A histidine on a helix, lying beside an exposed β-strand, was the most distinctive residue of the site on the target, a DUF4387 domain-containing protein from Bacillota. The binder was a nanobody, numbered here sequentially along its chain, as is the target. All structures and outcomes were computed, with each verdict resting on a predicted interface and none on an experiment.

Target sequence: MVKLVEVAKILRSKNAGPFEITLDVLFDDKEIYDQIKNGGVITKEKVAKIYHLSIEDIHHLVYFDQALGIKITMARKISSGSPGDRDVYGAQQHVPLMNLEL

Starting nanobody: DVQLVESGGGLVQAGGSLRLSCAASGFTRGTIKEYWGRQAPGKGREWVSGIEVGSGSTAYASSVKGRFTISRDNAKNTLYLQMNNLKPEDTALYYCVKILDYYDEEEEENVLIRYWGQGTQVTVSS

In the starting design, the first baseline, CDR3 ran along that strand, with binder Asn110, Leu112 and Arg114 forming backbone hydrogen bonds to target Ser13, Leu11 and Lys9, respectively. The first two also lay against the histidine, target His94.

Round 1 introduced Glu109Asn/Leu112Val/Arg114Tyr in CDR3, and predicted binding was far weaker. The mutations removed the charge paired with target Arg12, shortened a hydrophobic side chain and replaced an arginine bonded to the target backbone. The variant could not be placed reliably, leaving the cause unresolved.

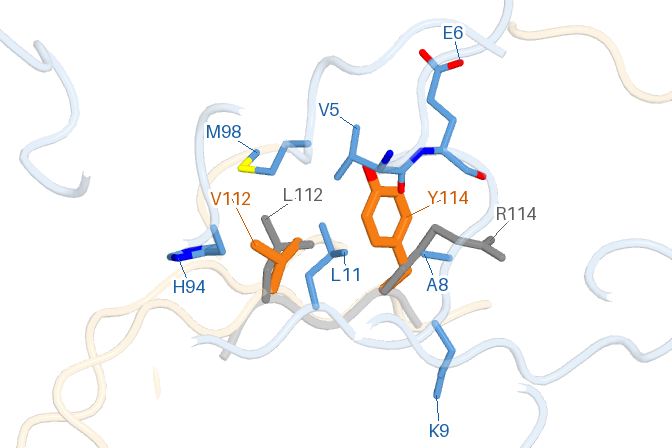
Arg114Tyr and Leu112Val laid onto the earlier pose, with old side chains gray, new ones orange and target residues, including Lys9, Leu11 and His94, blue. The close-ups each come from a single predicted structure, whose polar contacts are dashed; the text goes by what most predictions agree on, which may be fewer bonds.

In round 2, Arg114Tyr alone was computed to be unfavorable. The arginine had hydrogen-bonded to the backbone of target Glu6 and Ala8. No dependable pose emerged, but tyrosine probably could not replace the several donors of a guanidinium group.

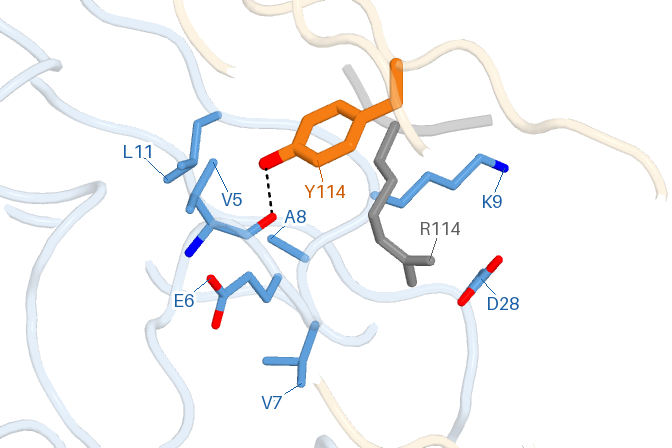
Arg114Tyr beside target Glu6, Ala8, Lys9 and Asp28.

Asn110Ser/Val111Gly/Leu112Phe gave weaker predicted binding in round 3. The original residues had contacted target Ser13, Arg12 and Leu11, respectively. Glycine may have loosened the paired strand, or phenylalanine crowded it, although the new geometry was uncertain.

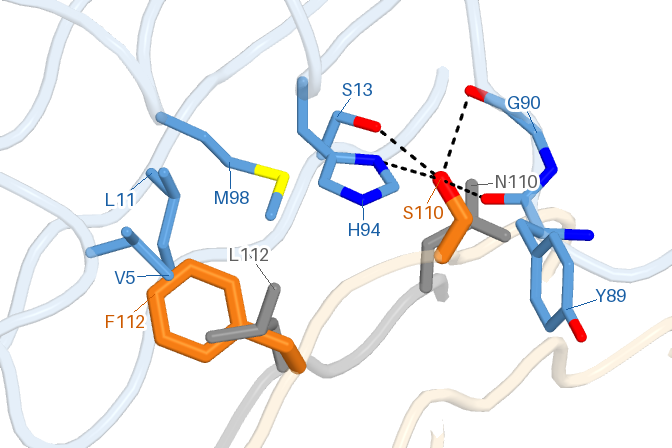
Leu112Phe and Asn110Ser near target Leu11, Ser13 and His94.

Round 4 tested Leu112Val alone; predicted binding was stronger, and the variant became the baseline. Valine kept the backbone bond to target Leu11 and the packing on Leu11 and His94, but no longer reached target Val5 or Met98. Binder Lys33 gained a salt bridge to target Glu6. The preference of β-branched residues for strands may have helped.

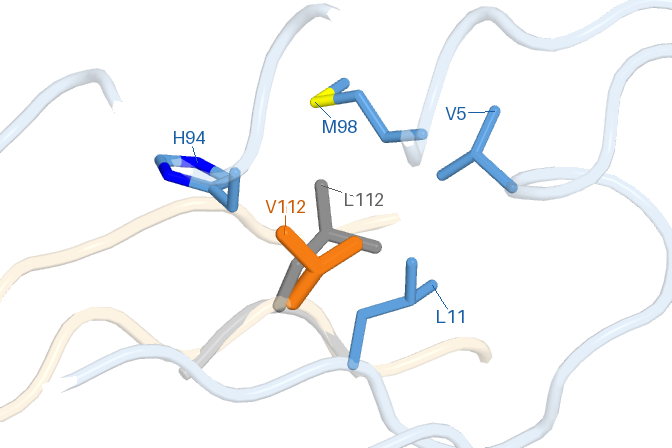
Leu112Val among target Val5, Leu11, His94 and Met98.

With Asp101Leu/Glu108Gln/Val112Leu in round 5, predicted binding became far weaker. Besides undoing the valine, this removed the CDR3 carboxylate bonded to target His94 and neutralized a glutamate that only grazed target Lys14. Without a credible pose, the contacts could not explain the size of the loss.

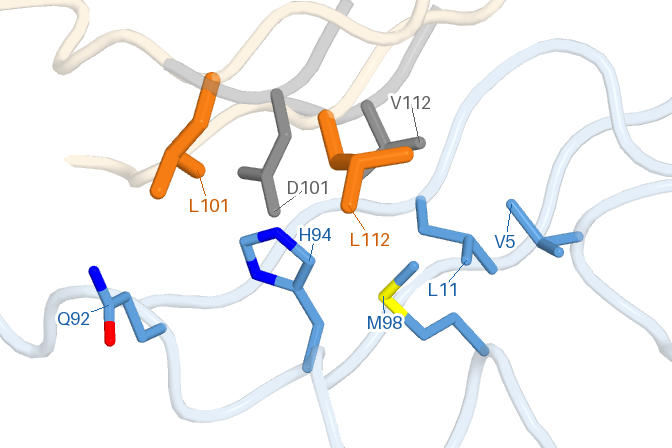
Val112Leu and Asp101Leu near target Leu11, His94 and Met98.

Tyr35Ser/Tyr103Asn/Glu108Lys, in round 6, was computed to be favorable and was carried forward. In CDR1, Ser35 hydrogen-bonded to target Glu6, where tyrosine had packed and bonded to the backbone. In CDR3, Lys108 settled against target Asn15, while Asn103 brushed target Ala91. Binder Trp47 also gained packing on target Val2 and Glu6, and binder Ile32 on target Met98, suggesting a broader interface that no single mutation could claim.

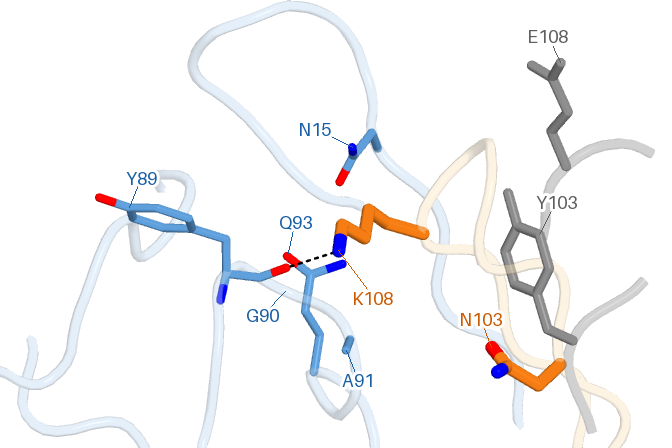
Glu108Lys and Tyr103Asn near target Asn15 and Ala91, with the old binder laid onto the new pose.

Round 7 brought Lys33Gly/Ile99Pro and much weaker predicted binding. Lys33 in CDR1 had paired with target Glu6, and both it and Ile99 in CDR3 had touched target Val5. The pose was unresolved; lost charge and a backbone distorted by proline were both plausible causes.

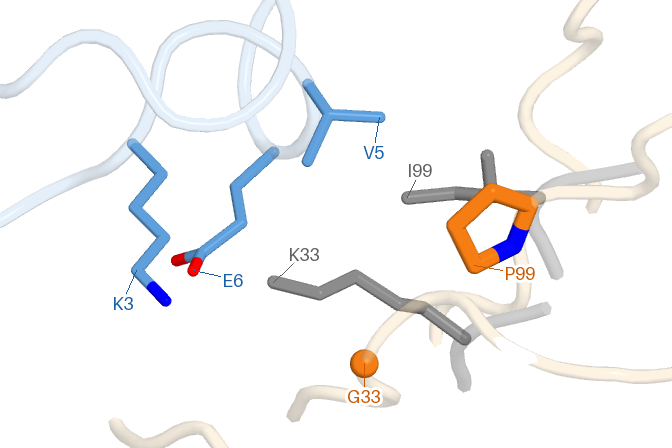
Ile99Pro and Lys33Gly beside target Lys3, Val5 and Glu6.

Ile32Leu/Asp101Tyr/Glu107Lys left predicted binding essentially unchanged in round 8, and the baseline stood. Leu32 in CDR1 preserved packing on target Met98, Tyr101 touched target His94 without the former hydrogen bond, and binder position 107 remained free of lasting contacts. New hydrogen bonds from binder Asn110 may have offset the losses.

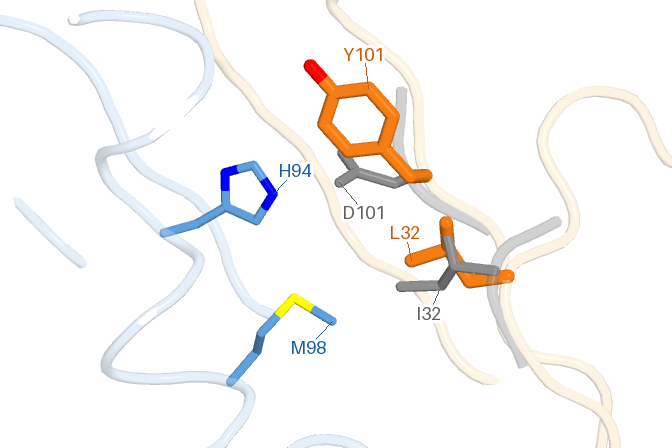
Asp101Tyr and Ile32Leu with target His94 and Met98.

In round 9, Ser35His/Glu52Tyr/Val112Trp was computed to be strongly unfavorable. Tryptophan reached further than valine, adding target Val5, Lys9 and Met98. However, His35 lost the hydrogen bond to target Glu6, and Tyr52 in CDR2 lost the salt bridge to target Lys3. The added packing apparently did not compensate, and may itself have displaced the binder.

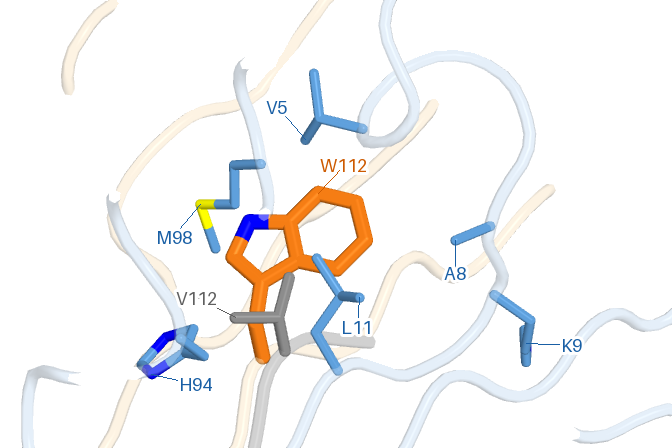
Val112Trp among target Val5, Lys9, Leu11, His94 and Met98.

Round 10 combined Ile99Leu/Glu109Leu/Val111Ile, for which predicted binding was far weaker. These CDR3 positions had rested on target Val5 and Glu6, on Lys14 and on Arg12, respectively. No trustworthy complex was obtained to show which change mattered.

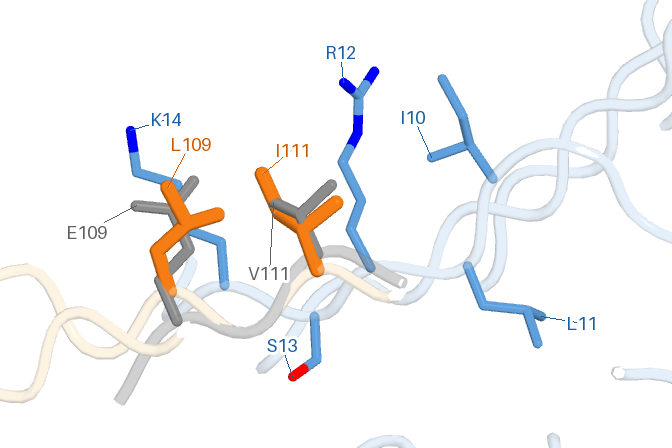
Glu109Leu and Val111Ile along target Ile10 to Lys14.

Ile99Gln/Asp101Asn/Asn110Tyr was computed to be highly unfavorable in round 11. Tyr110 retained the backbone bond to target Ser13 and the packing on His94. By contrast, Gln99 only skimmed target Val5 and Met98, and Asn101 lost hold of target His94. A polar amide probably suited the hydrophobic surface of target Val5 poorly.

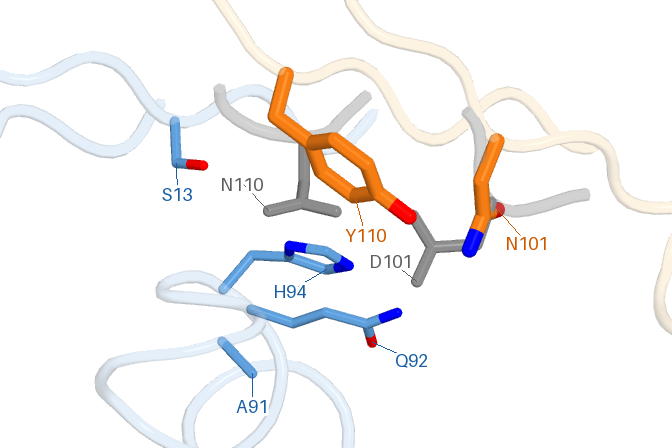
Asn110Tyr and Asp101Asn near target Ser13 and His94.

After Ile99Val/Asn110Phe/Val111Phe in round 12, predicted binding was much weaker. The set shortened the side chain on target Val5 and put adjacent aromatic rings into the segment facing target Ser13 and Arg12. Either might have disturbed the fit, but the placement was too uncertain to tell.

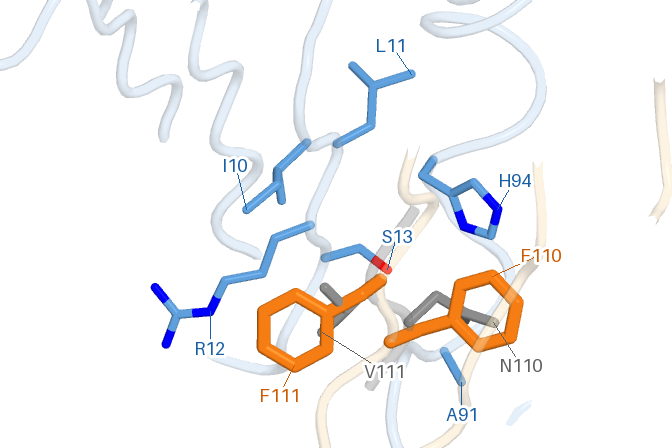
Asn110Phe and Val111Phe near target Arg12, Ser13 and His94.

Round 13 paired Ile32Tyr/Ile113Asp, a combination computed to be strongly unfavorable. Binder Tyr32 still lay on target Met98, whereas Asp113 in CDR3 scarcely reached target Ile10, against which isoleucine had packed. The cost of desolvating a carboxylate beside a hydrophobic residue was a likely explanation.

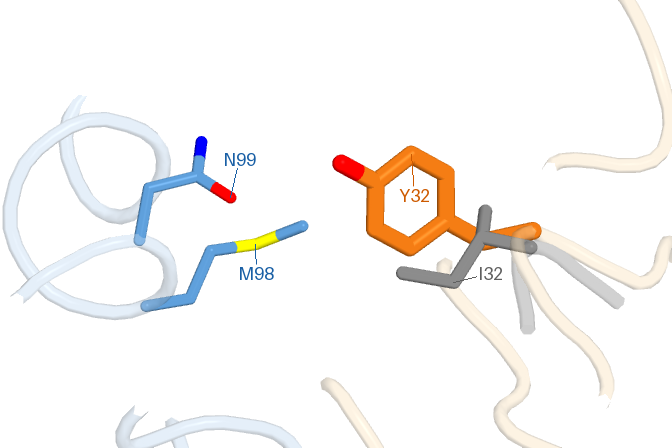
Binder Ile32Tyr beside target Met98 and Asn99.

For Lys108Tyr/Val111Met/Arg114Tyr, in round 14, predicted binding was far weaker. The first two positions had packed on target Asn15 and Arg12, and Arg114 by now formed a salt bridge with target Asp28. No reliable pose resulted, though round 2 suggested that losing the arginine contributed.

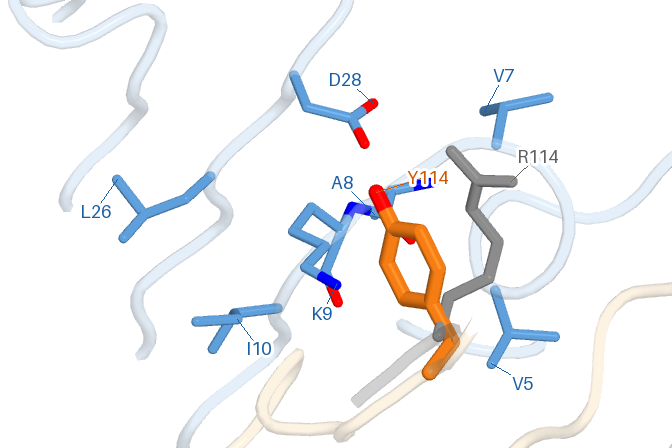
Arg114Tyr laid onto the earlier pose, near target Ala8, Lys9 and Asp28.

Round 15 isolated Ile99Leu, which was computed to be highly unfavorable. Leucine kept contact with target Val5 but not Glu6, and binder Ser35 and Ile32 lost their contacts with target Glu6 and Met98. Moving a single methyl branch thus seemed to unsettle the neighboring interface, which could also account for round 10.

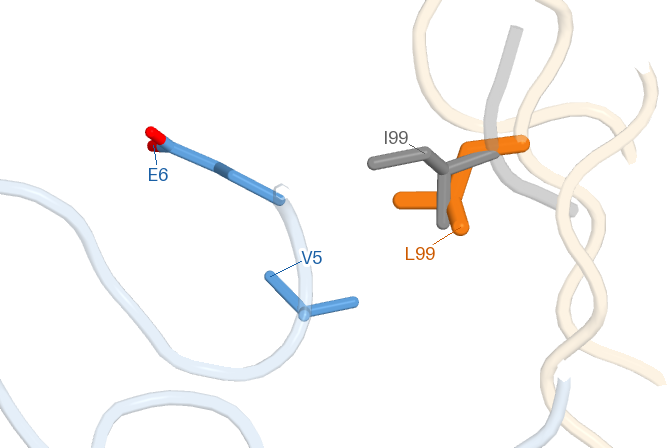
Ile99Leu against target Val5 and Glu6.

Asp101Gly/Val111Ile gave stronger predicted binding in round 16 and entered the baseline. Ile111 lay against target Arg12 as valine had, Gly101 gave up contact with target His94, and binder Asn110 regained a hydrogen bond to target Ser13. The aspartate was evidently dispensable here, although any gain from loop freedom could not be separated from that of fuller packing.

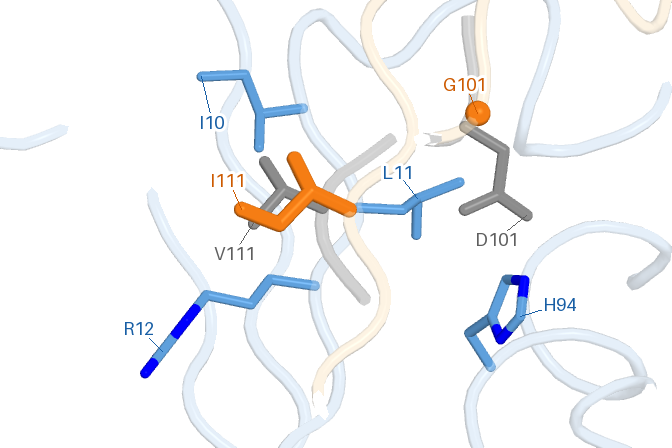
Val111Ile and Asp101Gly with target Arg12 and His94.

In round 17, Lys108Glu/Val112Leu made predicted binding weaker. Glu108 added a hydrogen bond to target Asn15, and leucine packed on target Leu11, His94 and Met98, yet binder Asn110 lost its regained bond to target Ser13. Together with round 4, this implied that leucine fitted less well than valine despite touching more of the target.

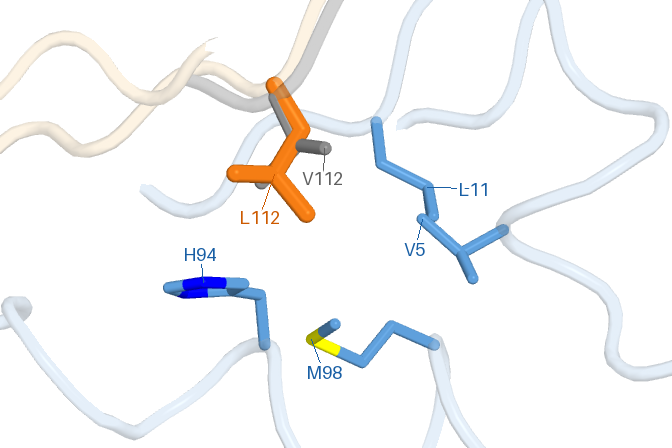
Val112Leu among target Val5, Leu11, His94 and Met98.

Lys108Glu/Asn110Tyr/Val112Arg, in round 18, was computed to be favorable and was retained. Glu108 formed a salt bridge with target Arg76 and a hydrogen bond to Asn15. Tyr110 traded side-chain hydrogen bonds for packing across target Gln93 and His94, while Arg112 lay against target Val5 and hydrogen-bonded to His94; both kept their backbone pairing. Binder position 112 could therefore hold a long side chain, perhaps because this one was flexible and polar at its tip, but individual contributions were not isolated.

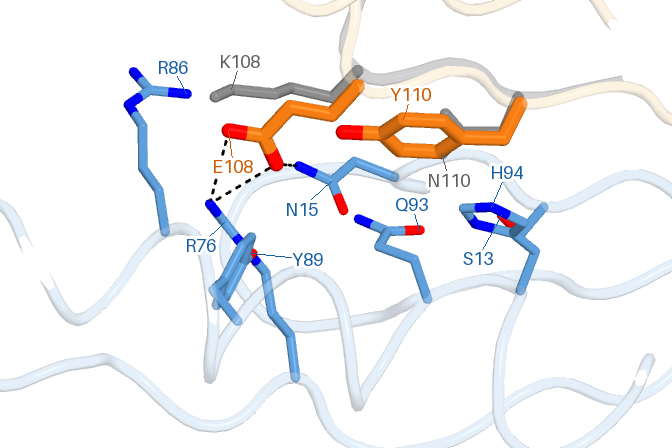
Lys108Glu and Asn110Tyr near target Asn15, Arg76, Gln93 and His94.

This variant was the best overall, with far stronger predicted binding than the start. It carried Tyr35Ser/Asp101Gly/Tyr103Asn/Asn110Tyr/Val111Ile/Leu112Arg, position 108 having returned to glutamate.

Final nanobody: DVQLVESGGGLVQAGGSLRLSCAASGFTRGTIKESWGRQAPGKGREWVSGIEVGSGSTAYASSVKGRFTISRDNAKNTLYLQMNNLKPEDTALYYCVKILGYNDEEEEEYIRIRYWGQGTQVTVSS

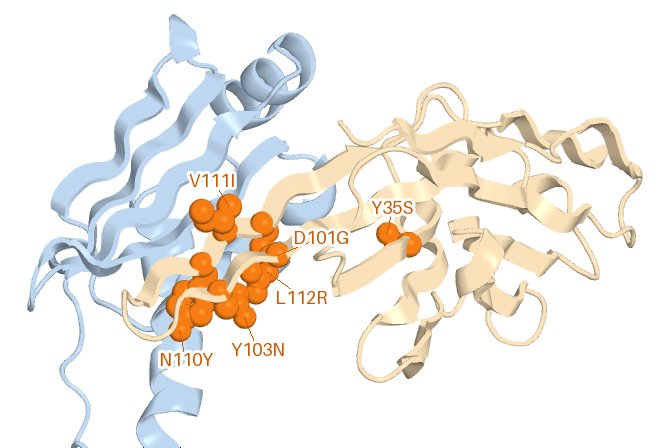
The whole final complex, with the target pale blue, the binder pale orange and side chains that differ from the start as orange spheres.

Taken together, the predictions favored a CDR3 paired through the backbone of positions 110, 112 and 114 with target Ser13, Leu11 and Lys9. Single mutations gave the firmest preferences in the binder: arginine at 114, facing the target's backbone carbonyls and Asp28; isoleucine at 99, on target Val5; and valine over leucine at 112. Combinations supported tyrosine at 110 and arginine at 112 around target His94, an aliphatic residue at 111 on target Arg12, glutamate at 108 near target Arg76, and a small hydrogen-bonding residue at 35 for target Glu6. The predictions disfavored tyrosine at 114 and every design that replaced Ile99, and, less certainly, aspartate at 113 and aromatic rings at 111 or 112. Additional contacts alone did not ensure stronger predicted binding.